# Substitutions in a minibinder against a DUF4402 protein

The target is a DUF4402 domain-containing protein from Bacteroidota: MMTRITTAVALFLLLSLAGRSQVSLTAQAYAEVMEALSATETSQMNFGRFSTLMNGGQVILSPSGERSSQGSVMLNGGFAQPGIFTVTGAPDASFTIQLPQGPALLMHQGSNKIMTVDGWASDPPAGNGNIILQQGQETVSIGATLQVGPIEDNPVGMYTGSFSLTFAYN

The starting minibinder has 66 residues: SSISEIYGDGKYRAYKIKSGDNYYLALQDISNSMNYVTVKYEKDDDIDEVIEEAKEELEEKIREQQ

Modelled complex:
Amino acid sequence: MMTRITTAVALFLLLSLAGRSQVSLTAQAYAEVMEALSATETSQMNFGRFSTLMNGGQVILSPSGERSSQGSVMLNGGFAQPGIFTVTGAPDASFTIQLPQGPALLMHQGSNKIMTVDGWASDPPAGNGNIILQQGQETVSIGATLQVGPIEDNPVGMYTGSFSLTFAYN
Amino acid sequence: SSISEIYGDGKYRAYKIKSGDNYYLALQDISNSMNYVTVKYEKDDDIDEVIEEAKEELEEKIREQQ
């Protein structure tokens, strides 16, 4: 819903004052139009397959795709991979990565049980405010840590969910 | 980290989540589990008030998708 009429009325009122002491000036304004910044998910984050024992633990997935575990979690193969995004925009412009501000939820396909994902990491690092779109493109890889509970809290099966990232020009 | 389900009606489900030293309330749309919000809260906060804050956020998020 756009209100475009109000601006014109204000300008007209400034021009209607005649015969009084006034100052008028011409000011300058600048604007630059850039190519839209966009991103495409080219690889979905996947923690692979694992088993939980007694107290659960963690599955740690680096942005480079290296997977490890802590606690009572045993990795059982599967196809683990980081989330990968292709970011496109103005050639040689710079942008920043804003990682999720809190945990993401993965929902068990057969119940109301969840796992959480936190410990977000990116390559290039999210604290790097000067990531360059070389030839208008850059690849961003996202790793994270999956928090795994004991079997009564996290029954066997598939867990799926989503998370949000923000990419913004500098 | 630990997770507990603390609220459920026919429309929403809530979980308390401890992530590192931080506490989060997640509120999820039962009809679409991909629709959820997380609200950071302090240990001494009134959890019912945090749930209501999360409901407002989730309902706004759902309306923006319409």

The site spans strands and loops around target residues 101–107, 112–118 and 160–163, which the binder meets with four strands and nearby loops. Below, residues numbered above 100 are the target's, and the rest are the binder's. Every structure and binding outcome here is computed, not measured. Each mutant is compared with the parent sequence, the best design up to that point.

## Ser19Leu, Tyr24Lys, Met34Leu

Ser19 hydrogen-bonds to target Asp118, Tyr24 rests on Gly102 and Pro103, and Met34 covers Thr160 and Gly161. Do leucines in place of Ser19 and Met34, with lysine in place of Tyr24, qualify as an improvement?

They don't; predicted binding falls sharply. No reliable pose emerges, so the cause is unclear, though a hydroxyl and a ring both leave the interface.

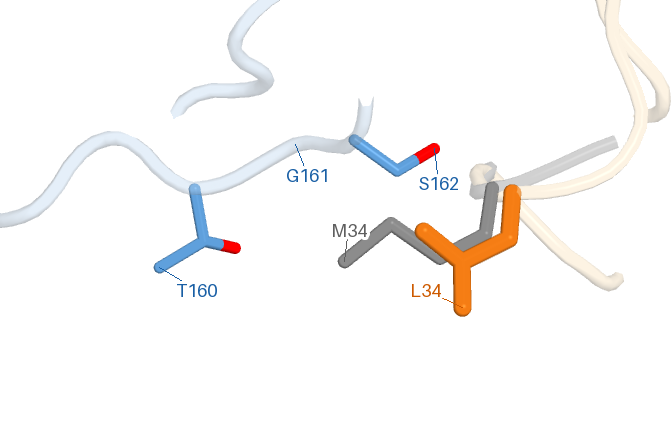
Met34Leu is laid onto the parent's pose, with the old side chain gray, the new one orange and target Thr160, Gly161 and Ser162 blue. Only one of the repeated predictions is pictured each time, with dashes for its possible hydrogen bonds; the text counts only contacts that most of the models share.

## Ser1Gly, Tyr15Phe, Ile17Thr

Ser1 touches target Gln147, Tyr15 meets Ile114 and bonds to the Asn112 backbone, and Ile17 contacts Pro103 and Thr116. Is binding better or worse with glycine, phenylalanine and threonine in their respective places?

Worse, by prediction. Phe15 keeps Ile114 while Arg13 takes over the backbone bond, but Gly1 and Thr17 only graze the target. Lost hydrophobic packing at 17 may contribute.

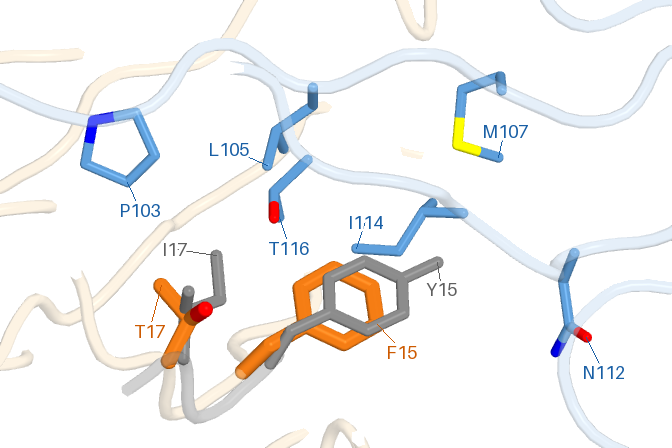
Tyr15Phe and Ile17Thr appear with target Pro103, Asn112, Ile114 and Thr116.

## Ala26Val, Ser33Glu, Met34Ser

Ala26 sits on target Leu105, Ser33 on Met107, and Met34 on Thr160 and Gly161. Do valine, glutamate and serine in their places make a weaker or stronger partner?

Weaker, the prediction suggests. Val26 and Glu33 keep their neighbours, but Ser34 merely brushes Ser162, and binder Tyr36 loses Leu105. Serine is probably too short to cover the target loop.

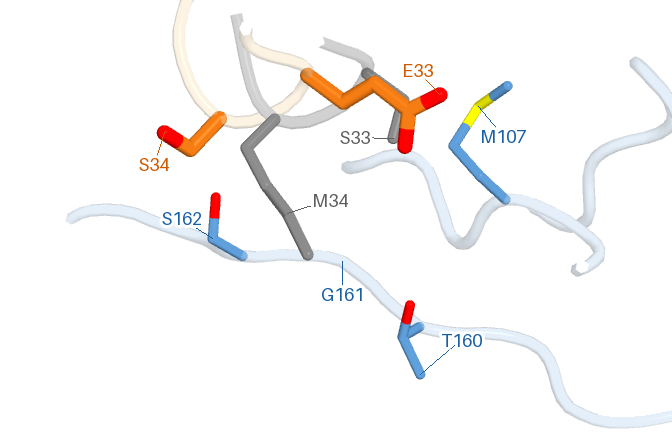
Met34Ser and Ser33Glu appear with target Met107, Thr160, Gly161 and Ser162.

## Ser2Asn, Ser33Thr, Thr38Asn

Ser2 has no lasting contact, Ser33 touches target Met107, and Thr38 skims Pro103 and Leu105. If only gains count, do asparagines in place of Ser2 and Thr38, with threonine in place of Ser33, qualify?

They qualify; predicted binding goes up, and this mutant becomes the parent sequence. Thr33 stays on Met107, while Asn38 rests against Pro103 and hydrogen-bonds to its backbone. An amide reaching a backbone carbonyl is a plausible source of the gain, though it is not tested alone.

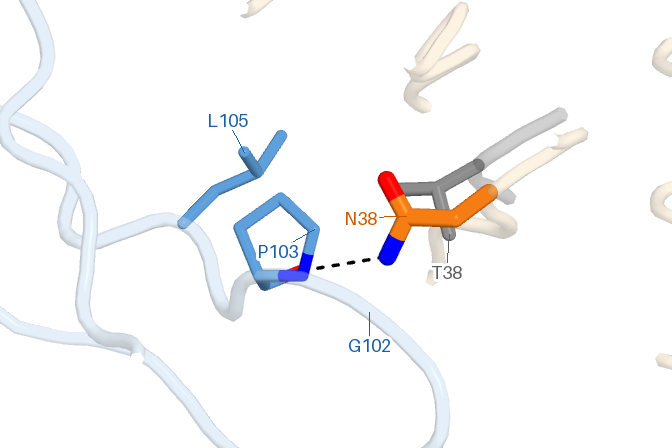
Thr38Asn appears with target Gly102, Pro103 and Leu105.

## Ile3Gln, Tyr36Leu, Glu60Asp

Ile3 contacts target Ile114 and Thr116. Tyr36 spans Ala104, Leu105 and Ser162, bonding to the Ser162 backbone, while helical Glu60 has no steady contact. Do glutamine, leucine and aspartate in their places leave binding better or worse?

Much worse, as modelled. Gln3 makes only glancing contacts, Leu36 keeps just Leu105, and binder Thr33 and Met34 lose their packing. Leucine lacks tyrosine's reach and hydroxyl, which may loosen the neighbouring loop.

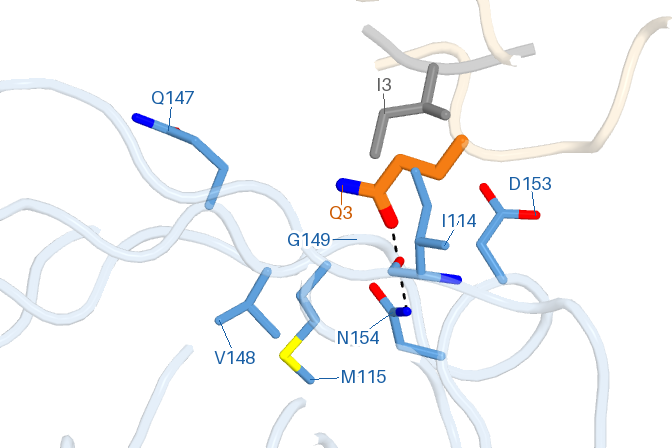
Ile3Gln appears with target Ile114, Gln147 and Asp153.

## Ile17Leu, Ser19Asn, Lys55Leu

Ile17 lies against target Pro103 and Thr116, Ser19 bonds to Asp118, and helical Lys55 has no steady contact. With leucine, asparagine and leucine in their places, is the mutant a weaker or stronger partner?

Far weaker, in the prediction. Leu17 and Asn19 keep the same partners, although Ile3 loses Thr116 and Tyr24 loses a bond to the Gln101 backbone. These shifts hardly explain so large a drop.

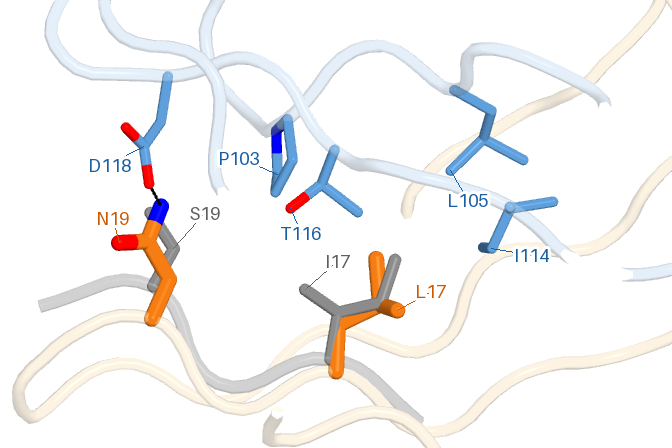
Ile17Leu and Ser19Asn appear with target Pro103, Thr116 and Asp118.

## Arg13Gln, Tyr24Leu, Gln28Trp

Arg13 touches target Asn112, Tyr24 covers Gly102 and Pro103 and bonds to Gln101, and Gln28 grazes Leu105 and Met107. Do glutamine, leucine and tryptophan in their places earn a spot among the improvements?

They don't; computed binding drops steeply, and no dependable pose is found. Losing the ring over Pro103 or crowding in tryptophan could be responsible.

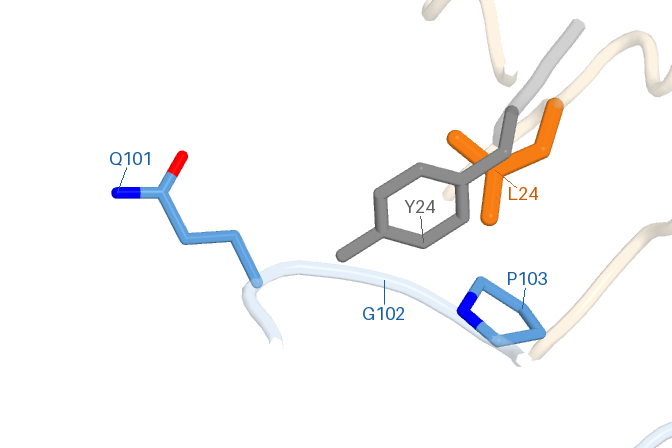
Tyr24Leu appears with target Gln101, Gly102 and Pro103.

## Ser1Arg, Tyr36Leu

Ser1 now brushes target Asp153, while Tyr36 bridges Ala104, Leu105 and Ser162. Is binding better or worse with arginine in place of Ser1 and leucine in place of Tyr36?

Far worse, by prediction. Arg1 remains peripheral, Leu36 holds only Leu105, and Thr33 and Met34 again lose their packing. The same losses in two mutants point to their shared substitution at 36.

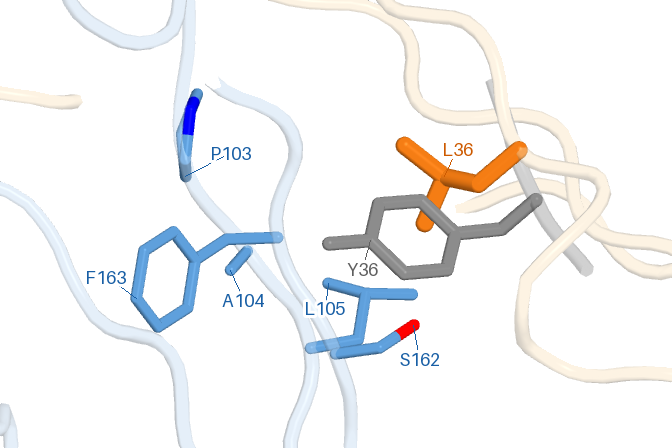
Tyr36Leu appears with target Ala104, Leu105 and Ser162.

## Gln28Met, Met34Phe

Gln28 scarcely reaches target Leu105 and Met107. Met34 covers Thr160 and Gly161, and its backbone bonds to Ser162. Do methionine in place of Gln28 and phenylalanine in place of Met34 make a weaker or stronger partner?

Stronger, the model suggests, and both are carried forward. Met28 settles against Leu105 and Met107, Phe34 keeps the old contacts and adds packing against Ser162, and Ile17 reaches Leu105. Methionine probably suits this greasy patch better than an amide does, and a ring can lie close over glycine. Their shares of the gain are unknown.

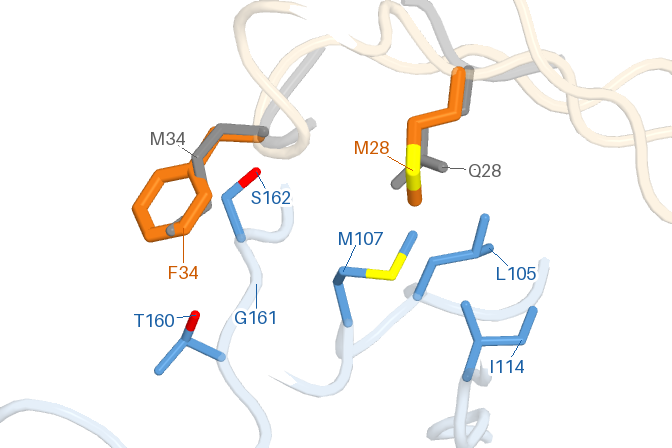
Met34Phe and Gln28Met appear with target Leu105, Met107 and Thr160 to Ser162.

## Tyr15Phe, Asn22Asp, Phe34Met

Tyr15 bonds to target Asn112 and touches Ile114, Asn22 has no lasting contact, and Phe34 covers Thr160 to Ser162. Do phenylalanine, aspartate and methionine in their places qualify as a gain?

They don't; predicted binding is about flat, so the parent sequence stays. Phe15 gives up the hydrogen bond and adds Leu105, Asp22 stays clear, and Met34 loses Thr160. Gains and losses may cancel.

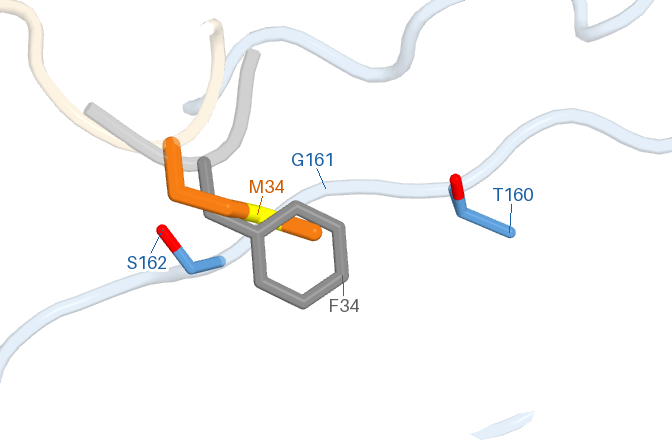
Phe34Met appears with target Thr160, Gly161 and Ser162.

## Tyr15Thr, Ala26Leu, Tyr36Leu

Tyr15 engages target Asn112 and Ile114, Ala26 touches Leu105, and Tyr36 here bonds to the backbones of Leu105 and Ser162. Does threonine in place of Tyr15, with leucines in place of Ala26 and Tyr36, leave binding better or worse?

Much worse, as computed, with no trustworthy pose. This fits the other Leu36 mutants, though either accompanying substitution could add to the loss.

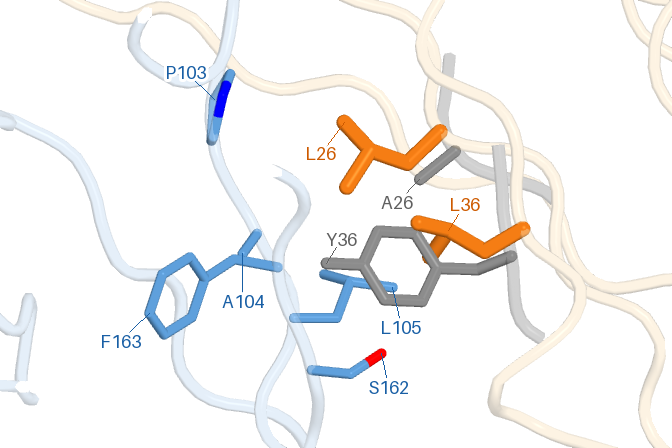
Tyr36Leu and Ala26Leu appear with target Ala104, Leu105 and Ser162.

## Ser19His, Tyr24Thr

Ser19 bonds to target Asp118, and Tyr24 lies along Gln101 to Pro103. With histidine in place of Ser19 and threonine in place of Tyr24, is the mutant weaker or stronger?

Weaker, the prediction indicates. His19 keeps the bond, but Thr24 reaches only Pro103, and Ile3 and Ile17 lose some packing. Threonine seems too small to stand in for the ring.

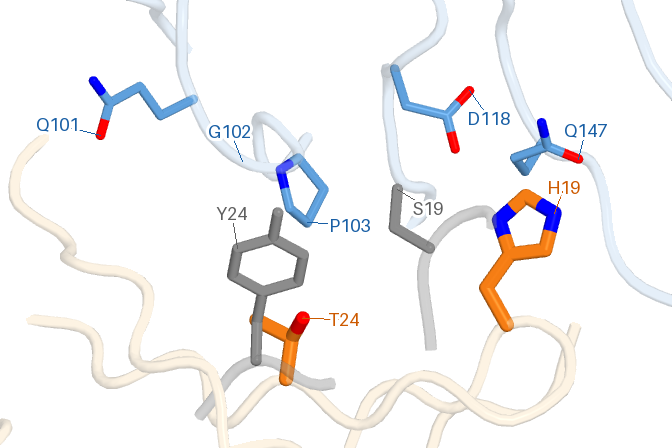
Tyr24Thr and Ser19His appear with target Gln101 to Pro103 and Asp118.

## Ile3Leu, Arg13Leu, Met28Val

Ile3 meets target Ile114 and Thr116, Arg13 meets Asn112, and Met28 covers Leu105 and Met107. Do leucines in place of Ile3 and Arg13, with valine in place of Met28, make the cut?

They don't; modelled binding goes down. Leu3 keeps only Ile114, Leu13 stays on Asn112, and Val28 hardly reaches either partner. Shortening position 28 may leave the hydrophobic patch uncovered.

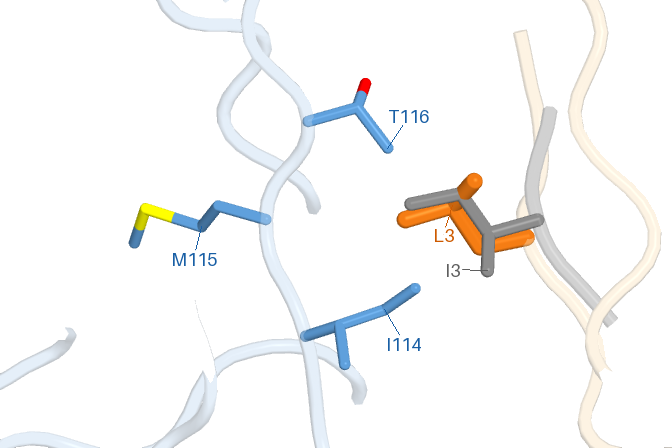
Ile3Leu appears with target Ile114, Met115 and Thr116.

## Glu5Met, Arg13Lys, Ser19Ala

Glu5 grazes target Asn112, Arg13 rests on it, and Ser19 bonds to Asp118. Is binding better or worse with methionine, lysine and alanine in their places?

Worse, by prediction. Met5 and Lys13 both press against Asn112, and Lys13 bonds to it, but Ala19 has no hydroxyl to offer Asp118. That loss may outweigh the additions.

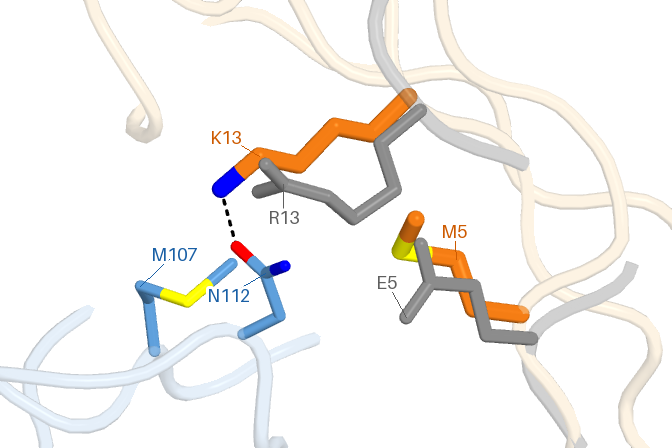
Arg13Lys and Glu5Met appear with target Met107 and Asn112.

## Ile17Lys, Tyr36Lys

Ile17 contacts target Pro103, Leu105 and Thr116, and Tyr36 spans Ala104, Leu105 and Ser162. Does lysine in place of each make a weaker or stronger partner?

Far weaker, as modelled, and the binder cannot be placed reliably. Burying charges against this largely nonpolar surface is probably costly.

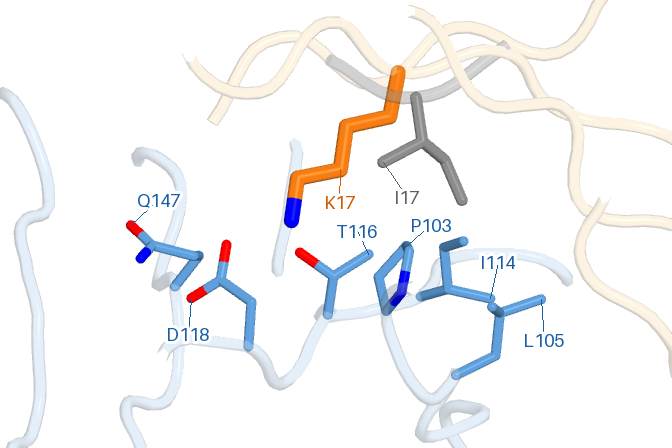
Ile17Lys is laid onto the parent's pose beside target Pro103, Leu105 and Thr116.

## Glu5Ser, Tyr36Asn

Glu5 brushes target Asn112, while Tyr36 bonds to the Leu105 and Ser162 backbones. Do serine in place of Glu5 and asparagine in place of Tyr36 qualify as an improvement?

They don't; predicted binding declines. Ser5 has no steady contact, Asn36 only skims Leu105, and Phe34 loses Ser162. A polar group without tyrosine's length and ring appears insufficient.

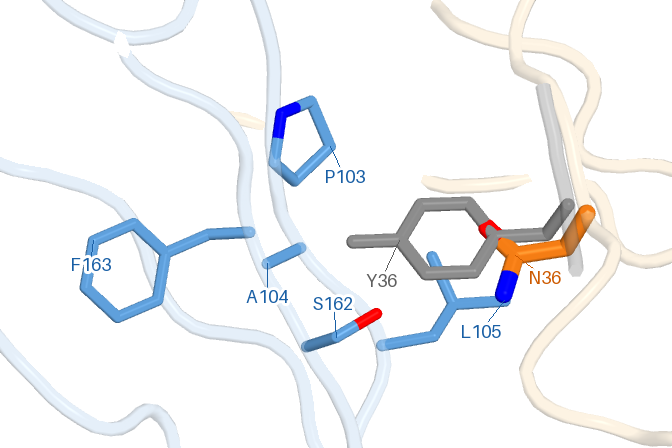
Tyr36Asn appears with target Ala104, Leu105 and Ser162.

## Arg13Tyr, Ala26Pro

Arg13 touches target Asn112, and Ala26, in the third strand, touches Leu105. Do tyrosine in place of Arg13 and proline in place of Ala26 leave binding better or worse?

Far worse, as computed. Both keep their partners, but Ile17, Tyr36 and Asn38 lose some packing. Proline lacks a backbone amide hydrogen and may distort the sheet supporting them.

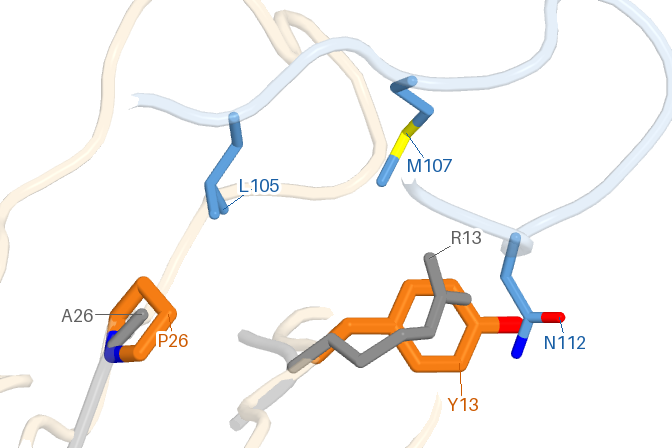
Arg13Tyr and Ala26Pro appear with target Leu105, Met107 and Asn112.

## Ile3Leu, Tyr15Phe, Ile30Val

Ile3 contacts target Ile114 and Thr116, Tyr15 touches Ile114 and bonds to Asn112, and loop residue Ile30 has no lasting contact. With leucine, phenylalanine and valine in their places, is the mutant weaker or stronger?

Stronger, the prediction suggests, making it the parent sequence. Leu3 keeps both partners, Phe15 spans Leu105 and Ile114, and Arg13 picks up the Asn112 backbone bond, perhaps making the hydroxyl dispensable. Leu3 and Phe15 each occur in earlier mutants that bring no gain, so neither can be credited alone.

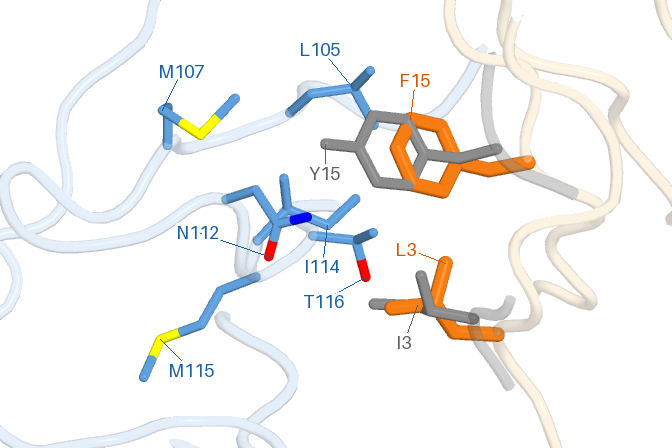
Tyr15Phe and Ile3Leu appear with target Leu105, Asn112, Ile114 and Thr116.

## Phe15Met, Ile17Phe, Phe34Tyr

Phe15 covers target Leu105 and Ile114, Ile17 meets Pro103 and Thr116, and Phe34 lies along Thr160 to Ser162. Do methionine, phenylalanine and tyrosine in their places make the cut?

They don't; predicted binding falls sharply. Tyr34 preserves the loop contacts, but Phe17 spreads onto Leu105 and Ile114, Met15 shifts to Met107, Leu3 loses its packing, and Arg13 loses its bond. The bulkier residue at 17 may displace its neighbours.

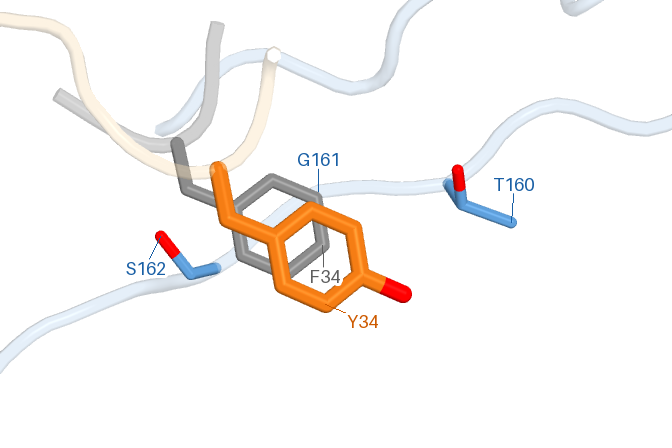
Phe34Tyr appears with target Thr160, Gly161 and Ser162.

## What the predictions favor

The best design carries Asn2, Leu3, Phe15, Met28, Val30, Thr33, Phe34 and Asn38, and is predicted to bind far better than the start, with a confidently modelled interface.

Its sequence is: SNLSEIYGDGKYRAFKIKSGDNYYLALMDVSNTFNYVNVKYEKDDDIDEVIEEAKEELEEKIREQQ

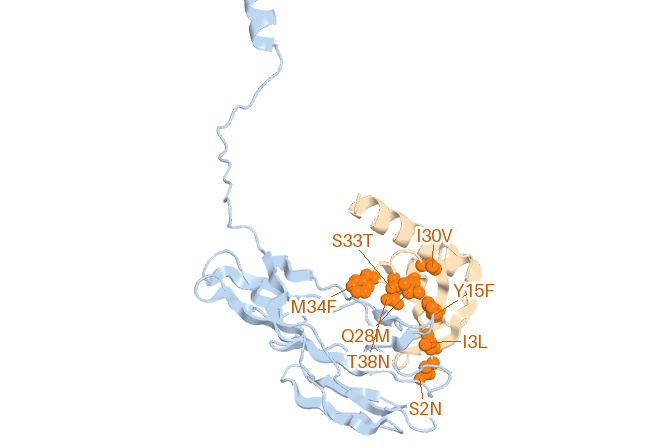
The final complex shows the target pale blue, the binder pale orange and the substituted side chains as orange spheres.

Because every mutant combines substitutions, preferences at single positions are inferences. The predictions favor hydrophobic cover for target Pro103, Leu105, Met107 and Ile114: leucine or isoleucine at binder position 3, a ring at 15, isoleucine at 17, a small alanine at 26 and a long methionine at 28. They favor tyrosines at 24 and 36, which combine broad packing with bonds to the target backbone, and phenylalanine at 34 over the Gly161 loop.

Around that core they favor hydrogen-bond donors: Arg13 for target Asn112, Ser19 for Asp118 and Asn38 for the Pro103 backbone. They disfavor replacing Tyr24 or Tyr36 with nonaromatic residues, short side chains at 28 or 34, charge or extra bulk at 17, and proline in the strand at 26.